Replacements in an antibody Fv against a Bacillota GIY-YIG domain-containing protein

The target was a GIY-YIG domain-containing protein from Bacillota.

Target sequence: MPELLRNPSAEIPYTKGFYVYILRCQDDSLYTGWTTNLRHRFHQHAIGKGARYTRARRPLELYYFESHADKQAAMRREYQIKQLSRSEKLKLKYRSEDV

Starting Fv, numbered sequentially along each chain: VH: EVQLVESGGGLVQPGGSLRLSCAASGFTFSKYTMNWVRQAPGKGLEWVGEINSPSLGSTTHYAESVKGRFTISRDDSKNSLYLQMNSLKTEDTAVYYCARNSYTYDDDSDEPFGLAPWGQGTTVTVSS VL: DIVMTQTPLSLSVTPGQPASISCKSSQSRLPYVLLLLLNWVLQKPGQSPQRLIYEAKNRFSGVPDRFSGSGSGTDFTLKISRVEAEDVGVYYCMQLVPPITFGQGTKLEIK

In silico complex, binder last:
């Protein structure tokens, strides 16, 4: 199984890949997305050139991210994460640290 | 090899108009967001505005001090950036630089985020 | 707009001695964003600005290792471990969240 990078306190990877991520926005809402270049995508959101949601609600931080082996895995995981409650999304950050 | 060259500066009276140009070479101009930055005599740098790449819709944003008076445009077929300045005021007196975002959001790009290159600047003097 | 406040506005430094420049942001709610979008630039006499530091702490290619950047929260610092004659000019911090804003500049002179 491919290794999942789950600790958002880790430095944002420069490496291209297949990432699912959660942004915490200025209104304390959470935005979920996927990308091949996490650093660029976060930058894009941060300067107001990302998704419509984050243009209205500027992100404060990259709250969480995880890597996947391919595009299909990332897109499926993004869909799964979008179905989670806010409390469930917030808990993703601490899964590896609880072990 | 990557170069930006401004032109069109000069002396103009308050209320007048002037159009600055920035000629780009050595890179694929249409991939980049472009900026205008100015520097009043003896003062610091002040961002004037930007025009995004066509892939971002060529949208423009302006500093509050110039909104409604200045218009940024681009002609990607001529590798050229423009600044149309109307209703000029004495406080618009400055050296005007064009500057490129150093980066794109293409998967091929790994450039750090910043402004590079900068042109050498063109001087605008607004005085009666 | 995010206001960037530099101190000092002027430095006079003996060659070989260190220099330190502070830059503080008015925006406390964007600490992670500012770390990614904080640059330092140098404008040498009679020249256009040139890039020095990106992401608050990383040197651009070709920048001597006597230059270093640091920062956390809203407070950022540029240090020159040993000032050389070629380091004279005005140093600006620049934040890249539109509208892009600069600090007031710090003029570094040799004395």
């Amino acid at each position: 199984m491919p290794e999942l990078l789950r600790n958002p306190s880790a430095e944002i990877p420069y490496t291209k890949g297949f990432y699912v991520y959660i942004l915490r926005c200025q209104d304390d809402s959470l935005y979920t997305g996927w990308t091949t270049n996490l650093r660029h995508r976060f930058h894009q959101h941060a300067i107001g050139k990302g998704a419509r949601y984050t243009r209205a609600r500027r992100p404060l931080e990259l709250y969480y991210f995880e890597s996947h082996a391919d595009k299909q895995a990332a897109m499926r995981r993004e869909y799964q994460i979008k179905q989670l409650s806010r409390s469930e999304k917030l808990k993703l950050k601490y899964r590896s640290e609880d072990v | 090899e990557v170069q930006l060259v401004e032109s069109g500066g000069g002396l103009v009276q308050p209320g007048g108009s002037l159009r600055l140009s920035c000629a780009a070479s050595g890179f694929t101009f249409s991939k980049y967001t472009m900026n205008w930055v100015r520097q009043a005599p003896g003062k610091g740098l002040e961002w004037v505005g930007e025009i995004n790449s066509p892939s971002l819709g060529s949208t423009t944003h302006y500093a509050e001090s110039v909104k409604g008076r200045f218009t940024i445009s681009r002609d990607d077929s001529k590798n050229s950036l423009y600044l149309q300045m109307n209703s000029l005021k004495t406080e618009d007196t400055a050296v005007y630089y064009c500057a490129r975002n150093s980066y794109t959001y293409d998967d091929d790009s790994d450039e750090p985020f910043g402004l590079a290159p900068w042109g050498q600047g063109t001087t605008v003097t607004v005085s009666s | 707009d995010i206001v960037m406040t530099q101190t000092p506005l002027s430095l006079s430094v003996t060659p070989g001695q260190p220099a330190s420049i502070s830059c503080k942001s008015s925006q406390s709610r964007l600490p992670y964003v500012l770390l990614l979008l904080l640059n330092w630039v140098l404008q040498k006499p009679g020249q256009s600005p040139q890039r020095l530091i990106y992401e608050a702490k990383n040197r651009f290619s070709g920048v001597p290792d006597r230059f270093s950047g640091s920062g956390s929260g809203t407070d950022f610092t540029l240090k020159i471990s040993r000032v050389e004659a070629e380091d004279v000019g005005v140093y600006y911090c620049m934040q890249l969240v539109p509208p892009i804003t600069f600090g007031q500049g710090t003029k570094l002179e040799i004395k």

All structures and outcomes below were computed, and none was measured experimentally.

The first variant combined heavy-chain N52D with light-chain Y32R+V33I. The original asparagine hydrogen-bonded to target K49, the tyrosine lay against target E61, and the valine touched target A46. The prediction was that these replacements would probably improve binding, and the variant became the running best. The aspartate and arginine formed salt bridges with target K49 and E61, respectively, while the longer isoleucine reached target F42, A46 and L60. Charge pairing and fuller hydrophobic packing may both have helped, but their contributions were not separated.

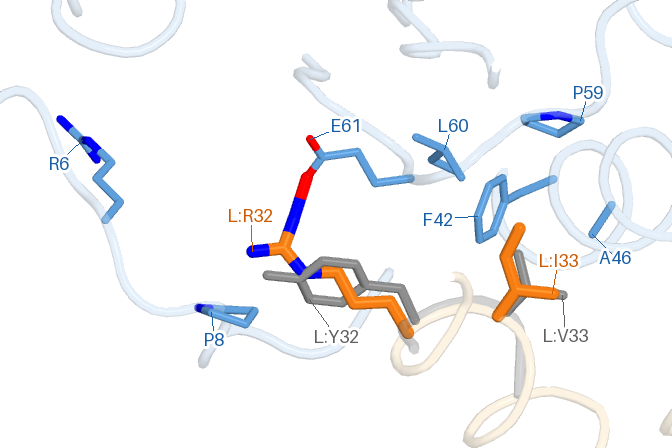
Light-chain Y32R+V33I near target F42, A46, L60 and E61, with old side chains gray, new ones orange and target residues blue. The close-ups each come from a single predicted structure, whose polar contacts are dashed; the description keeps to bonds found in a majority of the models.

Heavy-chain E50D was paired with light-chain K57E, at positions that formed salt bridges with target K49 and E11, respectively. The predicted effect on binding, judged against the running best, was a reduction. Neither new residue kept a stable contact. Aspartate was probably too short to reach the lysine, and the light-chain charge reversal removed an attraction.

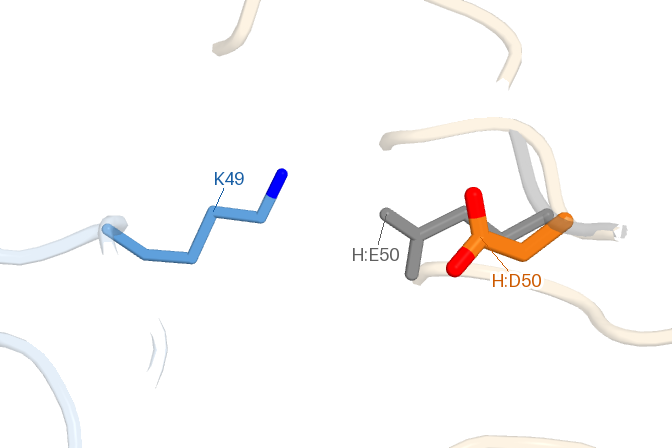
Heavy-chain E50D with target K49.

Heavy-chain Y103M and light-chain P31N replaced a tyrosine resting on target H40 and a proline without lasting target contact. The pair was annotated as affinity-enhancing in the prediction and was carried forward. Methionine lay against target H40 and H43, perhaps fitting this helix more readily than a rigid ring. The asparagine stayed off the target but may have adjusted its loop, since light-chain R29 gained contacts with target L60 and the Q26 backbone.

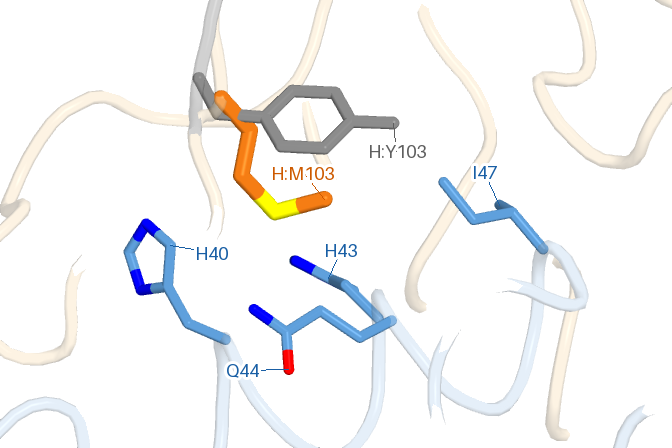
Heavy-chain Y103M beside target H40, H43, Q44 and I47.

Heavy-chain E50K+T104S+Y105E was combined with light-chain E55W. The heavy-chain glutamate paired with target K49, the threonine and tyrosine grazed target Q44, and the light-chain glutamate engaged target R39 and H43. Once these replacements were introduced, the Fv became a far weaker predicted binder. It could not be placed reliably on the target, so new contacts were unknown. A lysine facing target K49 and the loss of the acid at target R39 were plausible causes.

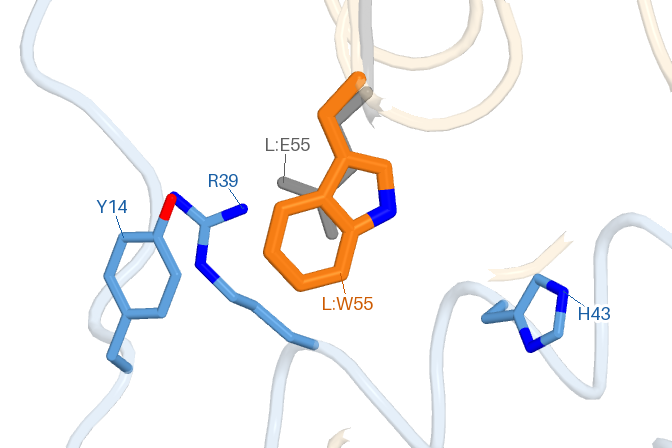
Light-chain E55W with target Y14, R39 and H43.

Heavy-chain D52Q and light-chain P98Y replaced a salt-bridge partner of target K49 and a proline seated against target I47. When introduced into the running best, they greatly impaired predicted binding. No dependable binding geometry emerged. Glutamine lacked the complementary charge, and tyrosine may have crowded the site or altered the loop.

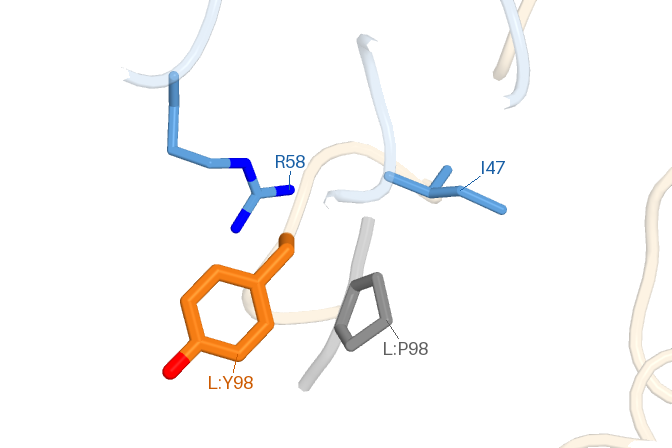
Light-chain P98Y with target I47 and R58.

Heavy-chain T33E+S109L was tried with light-chain N58Y+L96Y. The threonine and leucine lightly touched target K49 and I47, respectively, while the serine backbone hydrogen-bonded to target N37 and the asparagine to target Y14. With these replacements, modelled binding would probably be severely compromised. The new glutamate formed a salt bridge with target K49, but both hydrogen bonds disappeared, as did the packing of heavy-chain F113 against target I47. The extra charge pair apparently could not offset these losses.

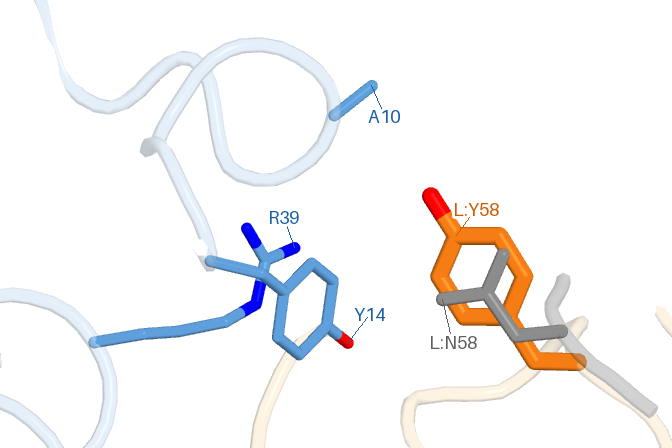
Light-chain N58Y near target A10, Y14 and R39.

Heavy-chain D107Y and light-chain L96P replaced an aspartate whose backbone bonded to target N37 and a leucine that brushed target I47. The computed effect on binding was a large reduction. Tyrosine settled against target W34, T35 and R41, and proline against target I47, but the Fv shifted. It gained contacts with target R55 and lost others with target K16, Q26 and L60, suggesting that the new packing came at the expense of a better arrangement.

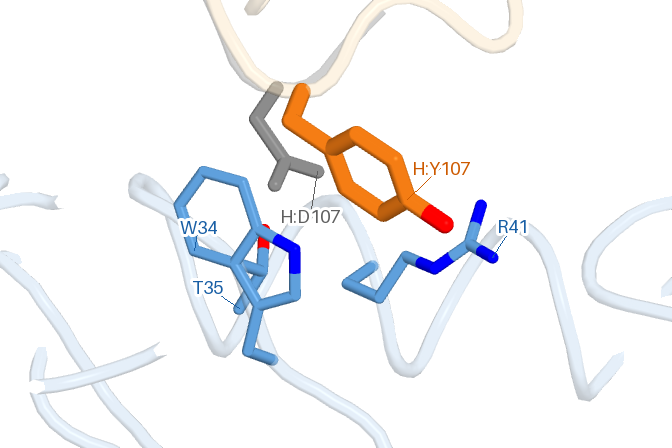
Heavy-chain D107Y near target W34, T35 and R41, with the earlier binder superposed on the variant's pose.

Heavy-chain F113I accompanied light-chain R32H+K57P+L96V. The phenylalanine and, marginally, the leucine touched target I47, while the arginine and lysine paired with target E61 and E11. The predicted annotation was strongly affinity-reducing. Isoleucine contacted target H43 and I47 and valine remained marginal, but both salt bridges were gone. Their loss was a likely cause, as histidine is shorter than arginine and mostly uncharged, and proline carries no charge.

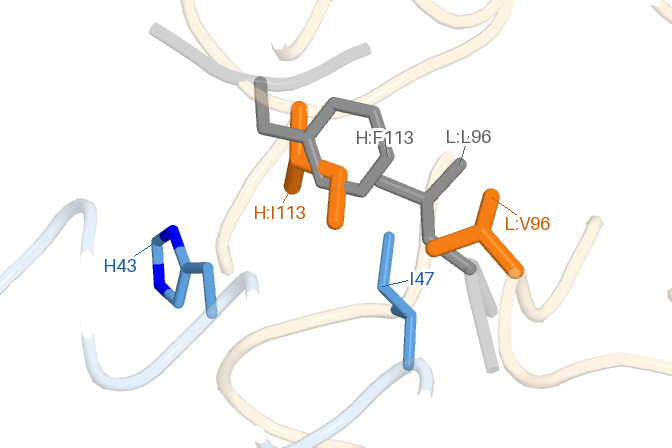
Heavy-chain F113I and light-chain L96V beside target H43 and I47.

Heavy-chain E50D+D108Y+S109L altered a salt-bridge partner of target K49 and residues whose backbones bonded to target K16 and N37. Once these changes were made, the Fv became a weaker binder in the prediction. Those interactions all disappeared, leaving the tyrosine only grazing target K16. The shorter acid again seemed unable to reach, and the bulkier residues may have displaced the loop backbone.

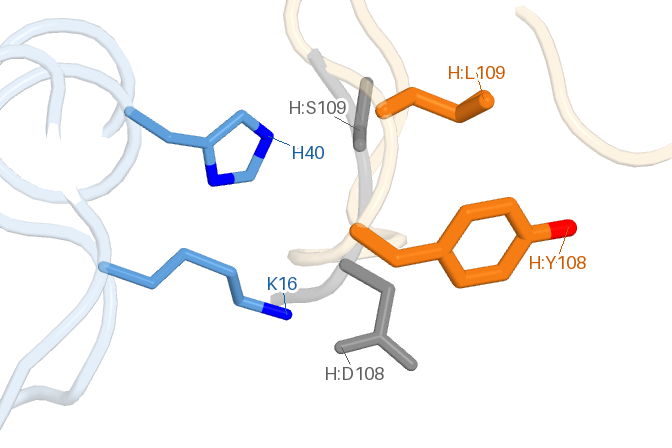
Heavy-chain D108Y+S109L with target K16 and H40.

Heavy-chain D110S was joined by light-chain R29D+N31L+V97M. The aspartate paired with target K16, the arginine contacted target Q26 and L60, the asparagine had no stable partner, and the valine skimmed target A46, I47 and R58. Together, the replacements impaired predicted binding. Methionine lay against target R58, but the salt bridge to target K16 and the hydrogen bond to the target Q26 backbone were lost, which probably outweighed the added packing.

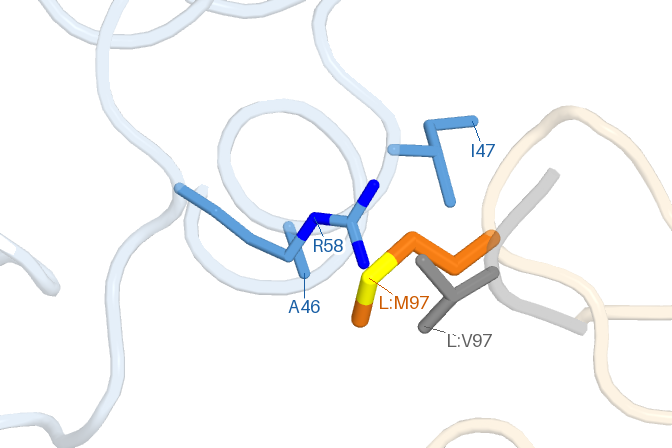
Light-chain V97M near target A46, I47 and R58.

Heavy-chain K31D+A116Y was combined with light-chain L35F+V97R. Of the old residues, only the valine touched the target, lightly, at A46, I47 and R58. Computation indicated that binding would probably be improved, and all four replacements entered the running best. Arginine hydrogen-bonded to the backbones of target A46 and P59 and lay along target R58 despite their like charges. Phenylalanine grazed target I12 and R39, and the new heavy-chain residues made no lasting contact. The arginine's reach may have helped, although it was not tested alone. The gain came even though light-chain K57 lost its salt bridge to target E11.

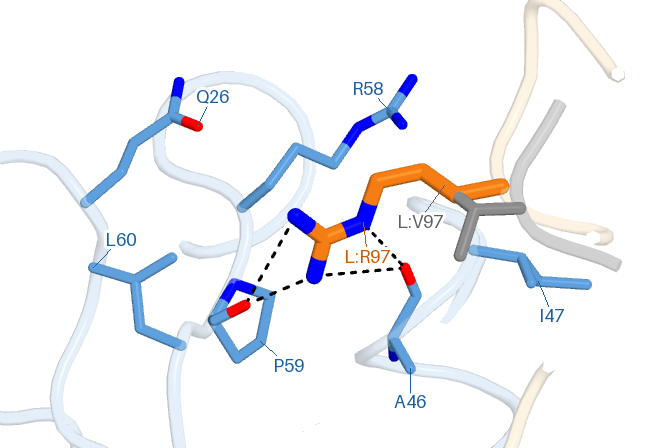
Light-chain V97R among target A46, I47, R58 and P59.

Heavy-chain M103Y+T104D was tried with light-chain R29D+I33L. The methionine spanned target H40, H43, Q44 and I47, and the threonine backbone bonded to target H40 and Q44. The arginine bonded to target Q26, and the isoleucine covered target F42, A46, P59 and L60. Judged against the running best, the effect on predicted binding was a reduction. Tyrosine retained only target I47, leucine retained only target F42 and L60, and the hydrogen bonds from the replaced positions to target H40 and Q26 were lost. Poorer fit at several sites probably added up.

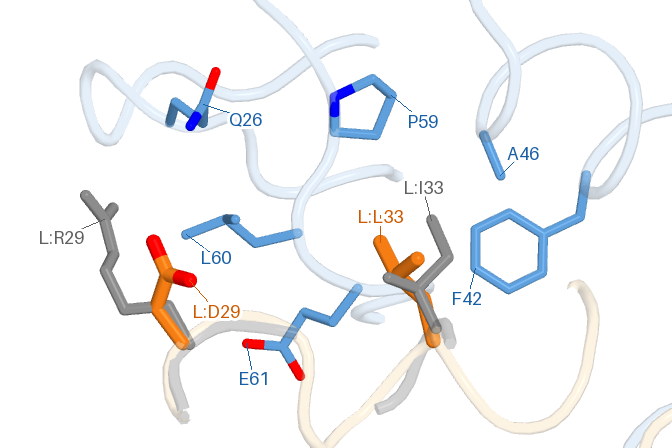
Light-chain R29D+I33L near target Q26, F42, A46, P59 and L60.

Heavy-chain D31G+M103S replaced a non-contacting aspartate and the methionine lying along the target helix from H40 to I47. The pair was annotated as approximately affinity-neutral in the prediction and was not retained. Serine only brushed target Q44 and I47, while heavy-chain D52 gained packing against target K49. The methionine's broad contact therefore appeared dispensable in this setting.

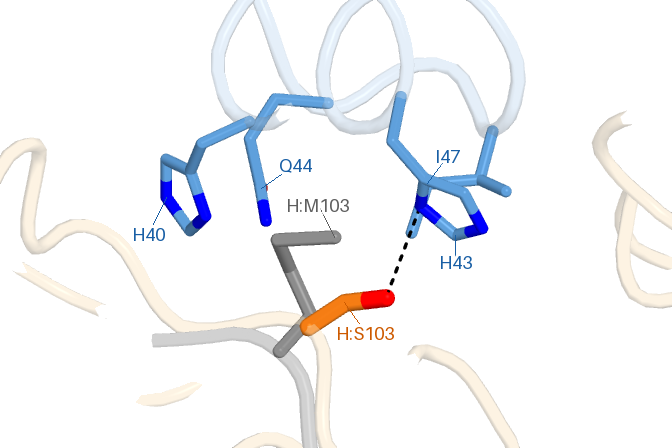
Heavy-chain M103S beside target H40, H43, Q44 and I47.

Heavy-chain S109D accompanied light-chain I33V+R97M. The serine backbone bonded to target N37, the isoleucine covered the patch around target F42, and the arginine engaged target A46, R58 and P59. With these replacements, the Fv was predicted to bind about as tightly as before, and the running best was kept. Valine still contacted target F42 and L60, whereas aspartate and methionine made only glancing contacts. New bonds from heavy-chain Y105 and D107 to target R41 and T35 may have compensated.

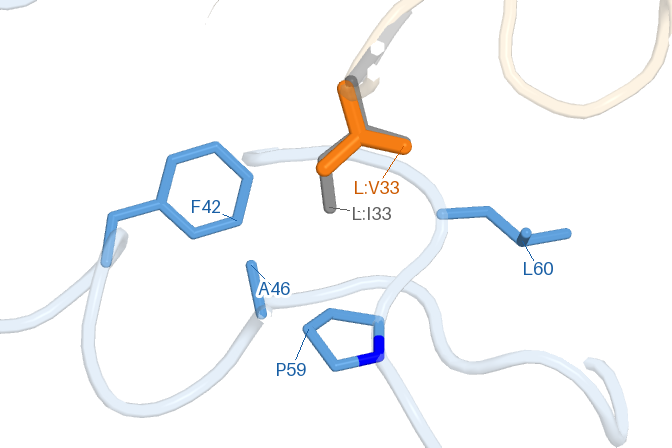
Light-chain I33V with target F42, A46, P59 and L60.

Heavy-chain D107H+D108Y was paired with light-chain E55W. The aspartate backbones bonded to target N37 and K16, and the glutamate formed a salt bridge with target R39 and hydrogen bonds with target Y14 and H43. When introduced, the replacements impaired modelled binding. Tryptophan lay against target Y14, R39 and H40 and kept the H43 bond, tyrosine kept the bond to target K16, and histidine traded the bond to target N37 for packing against target T36. Aromatic contact seemed a poor substitute for the lost polar interactions.

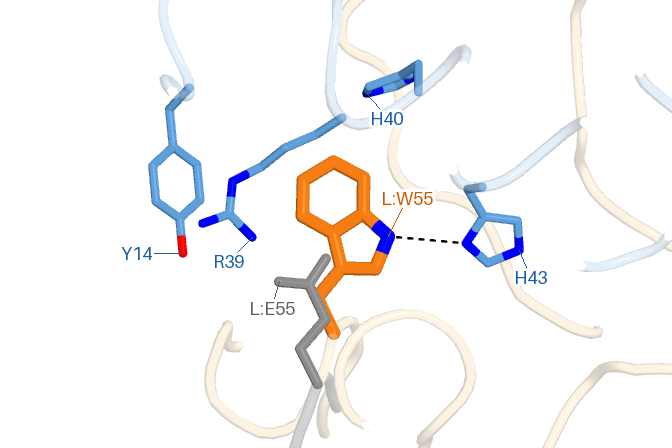
Light-chain E55W among target Y14, R39, H40 and H43.

Heavy-chain M103S+S109Y and light-chain R97L replaced the methionine on the target helix, the serine bonded to target N37, and the arginine bonded to target A46 and P59. Binding, as computed, would probably be severely compromised. The Fv moved, with the new serine's backbone bonding to target H40 and Q44, leucine contacting target A46 and I47, and tyrosine finding no stable partner. Because heavy-chain M103S and loss of the arginine had each been tolerated in other variants, the tyrosine was a reasonable suspect, although the leucine or the combination could also have been responsible.

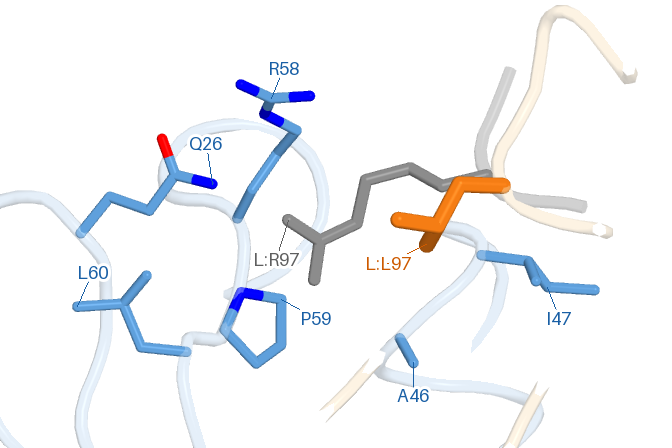
Light-chain R97L near target A46, I47, R58 and P59.

Light-chain L30V+R32Y+L36Q+E55D changed, in order, a marginal contact with target L60, a salt bridge with target E61, packing against target F42 and H43, and the polar network at target Y14, R39 and H43. The predicted effect on binding was a large reduction. No reliable complex was obtained, so new contacts could not explain the result. Removing a charge pair, placing a polar group on a hydrophobic patch and shortening an acid may each have contributed.

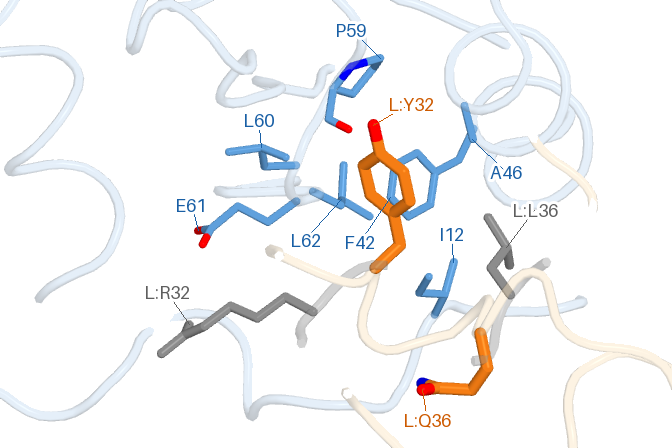
Light-chain R32Y+L36Q near target F42, A46, L60 and E61, with the variant superposed on the earlier design's pose.

The best design overall carried heavy-chain K31D+N52D+Y103M+A116Y and light-chain P31N+Y32R+V33I+L35F+V97R. It was predicted to bind far better than the starting Fv, with moderate confidence in the modelled interface.

Final sequence: VH: EVQLVESGGGLVQPGGSLRLSCAASGFTFSDYTMNWVRQAPGKGLEWVGEIDSPSLGSTTHYAESVKGRFTISRDDSKNSLYLQMNSLKTEDTAVYYCARNSMTYDDDSDEPFGLYPWGQGTTVTVSS VL: DIVMTQTPLSLSVTPGQPASISCKSSQSRLNRILFLLLNWVLQKPGQSPQRLIYEAKNRFSGVPDRFSGSGSGTDFTLKISRVEAEDVGVYYCMQLRPPITFGQGTKLEIK

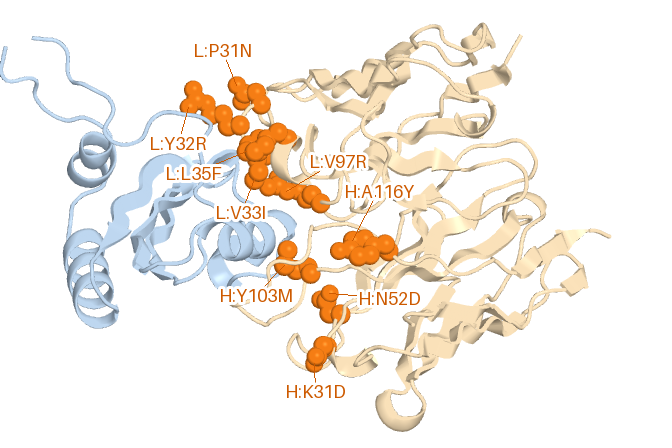
The whole final complex, with the target pale blue, the binder pale orange and side chains that differ from the start as orange spheres.

The predictions favored complementary charges around a hydrophobic center. Target K49 was best served by heavy-chain E50 and D52, target E61 by light-chain R32, target R39 by light-chain E55, and target K16 by heavy-chain D110. Aliphatic side chains at light-chain 33 and 36 suited the patch around target F42, with isoleucine or valine acceptable at 33, while heavy-chain F113 and light-chain P98 covered target I47. The backbone of heavy-chain residues 104 to 109 supplied hydrogen bonds to target K16, N37, H40 and Q44, and light-chain R29 reached the target Q26 backbone. Heavy-chain M103 and light-chain R97 made broad contacts but appeared replaceable in some combinations.

The predictions disfavored variants that shortened, neutralized or reversed those salt-bridge partners, placed bulky residues at heavy-chain 107 to 109, or replaced light-chain L96, whose slight contact offered little explanation. Since every variant carried several replacements, these preferences remained inferences about individual positions.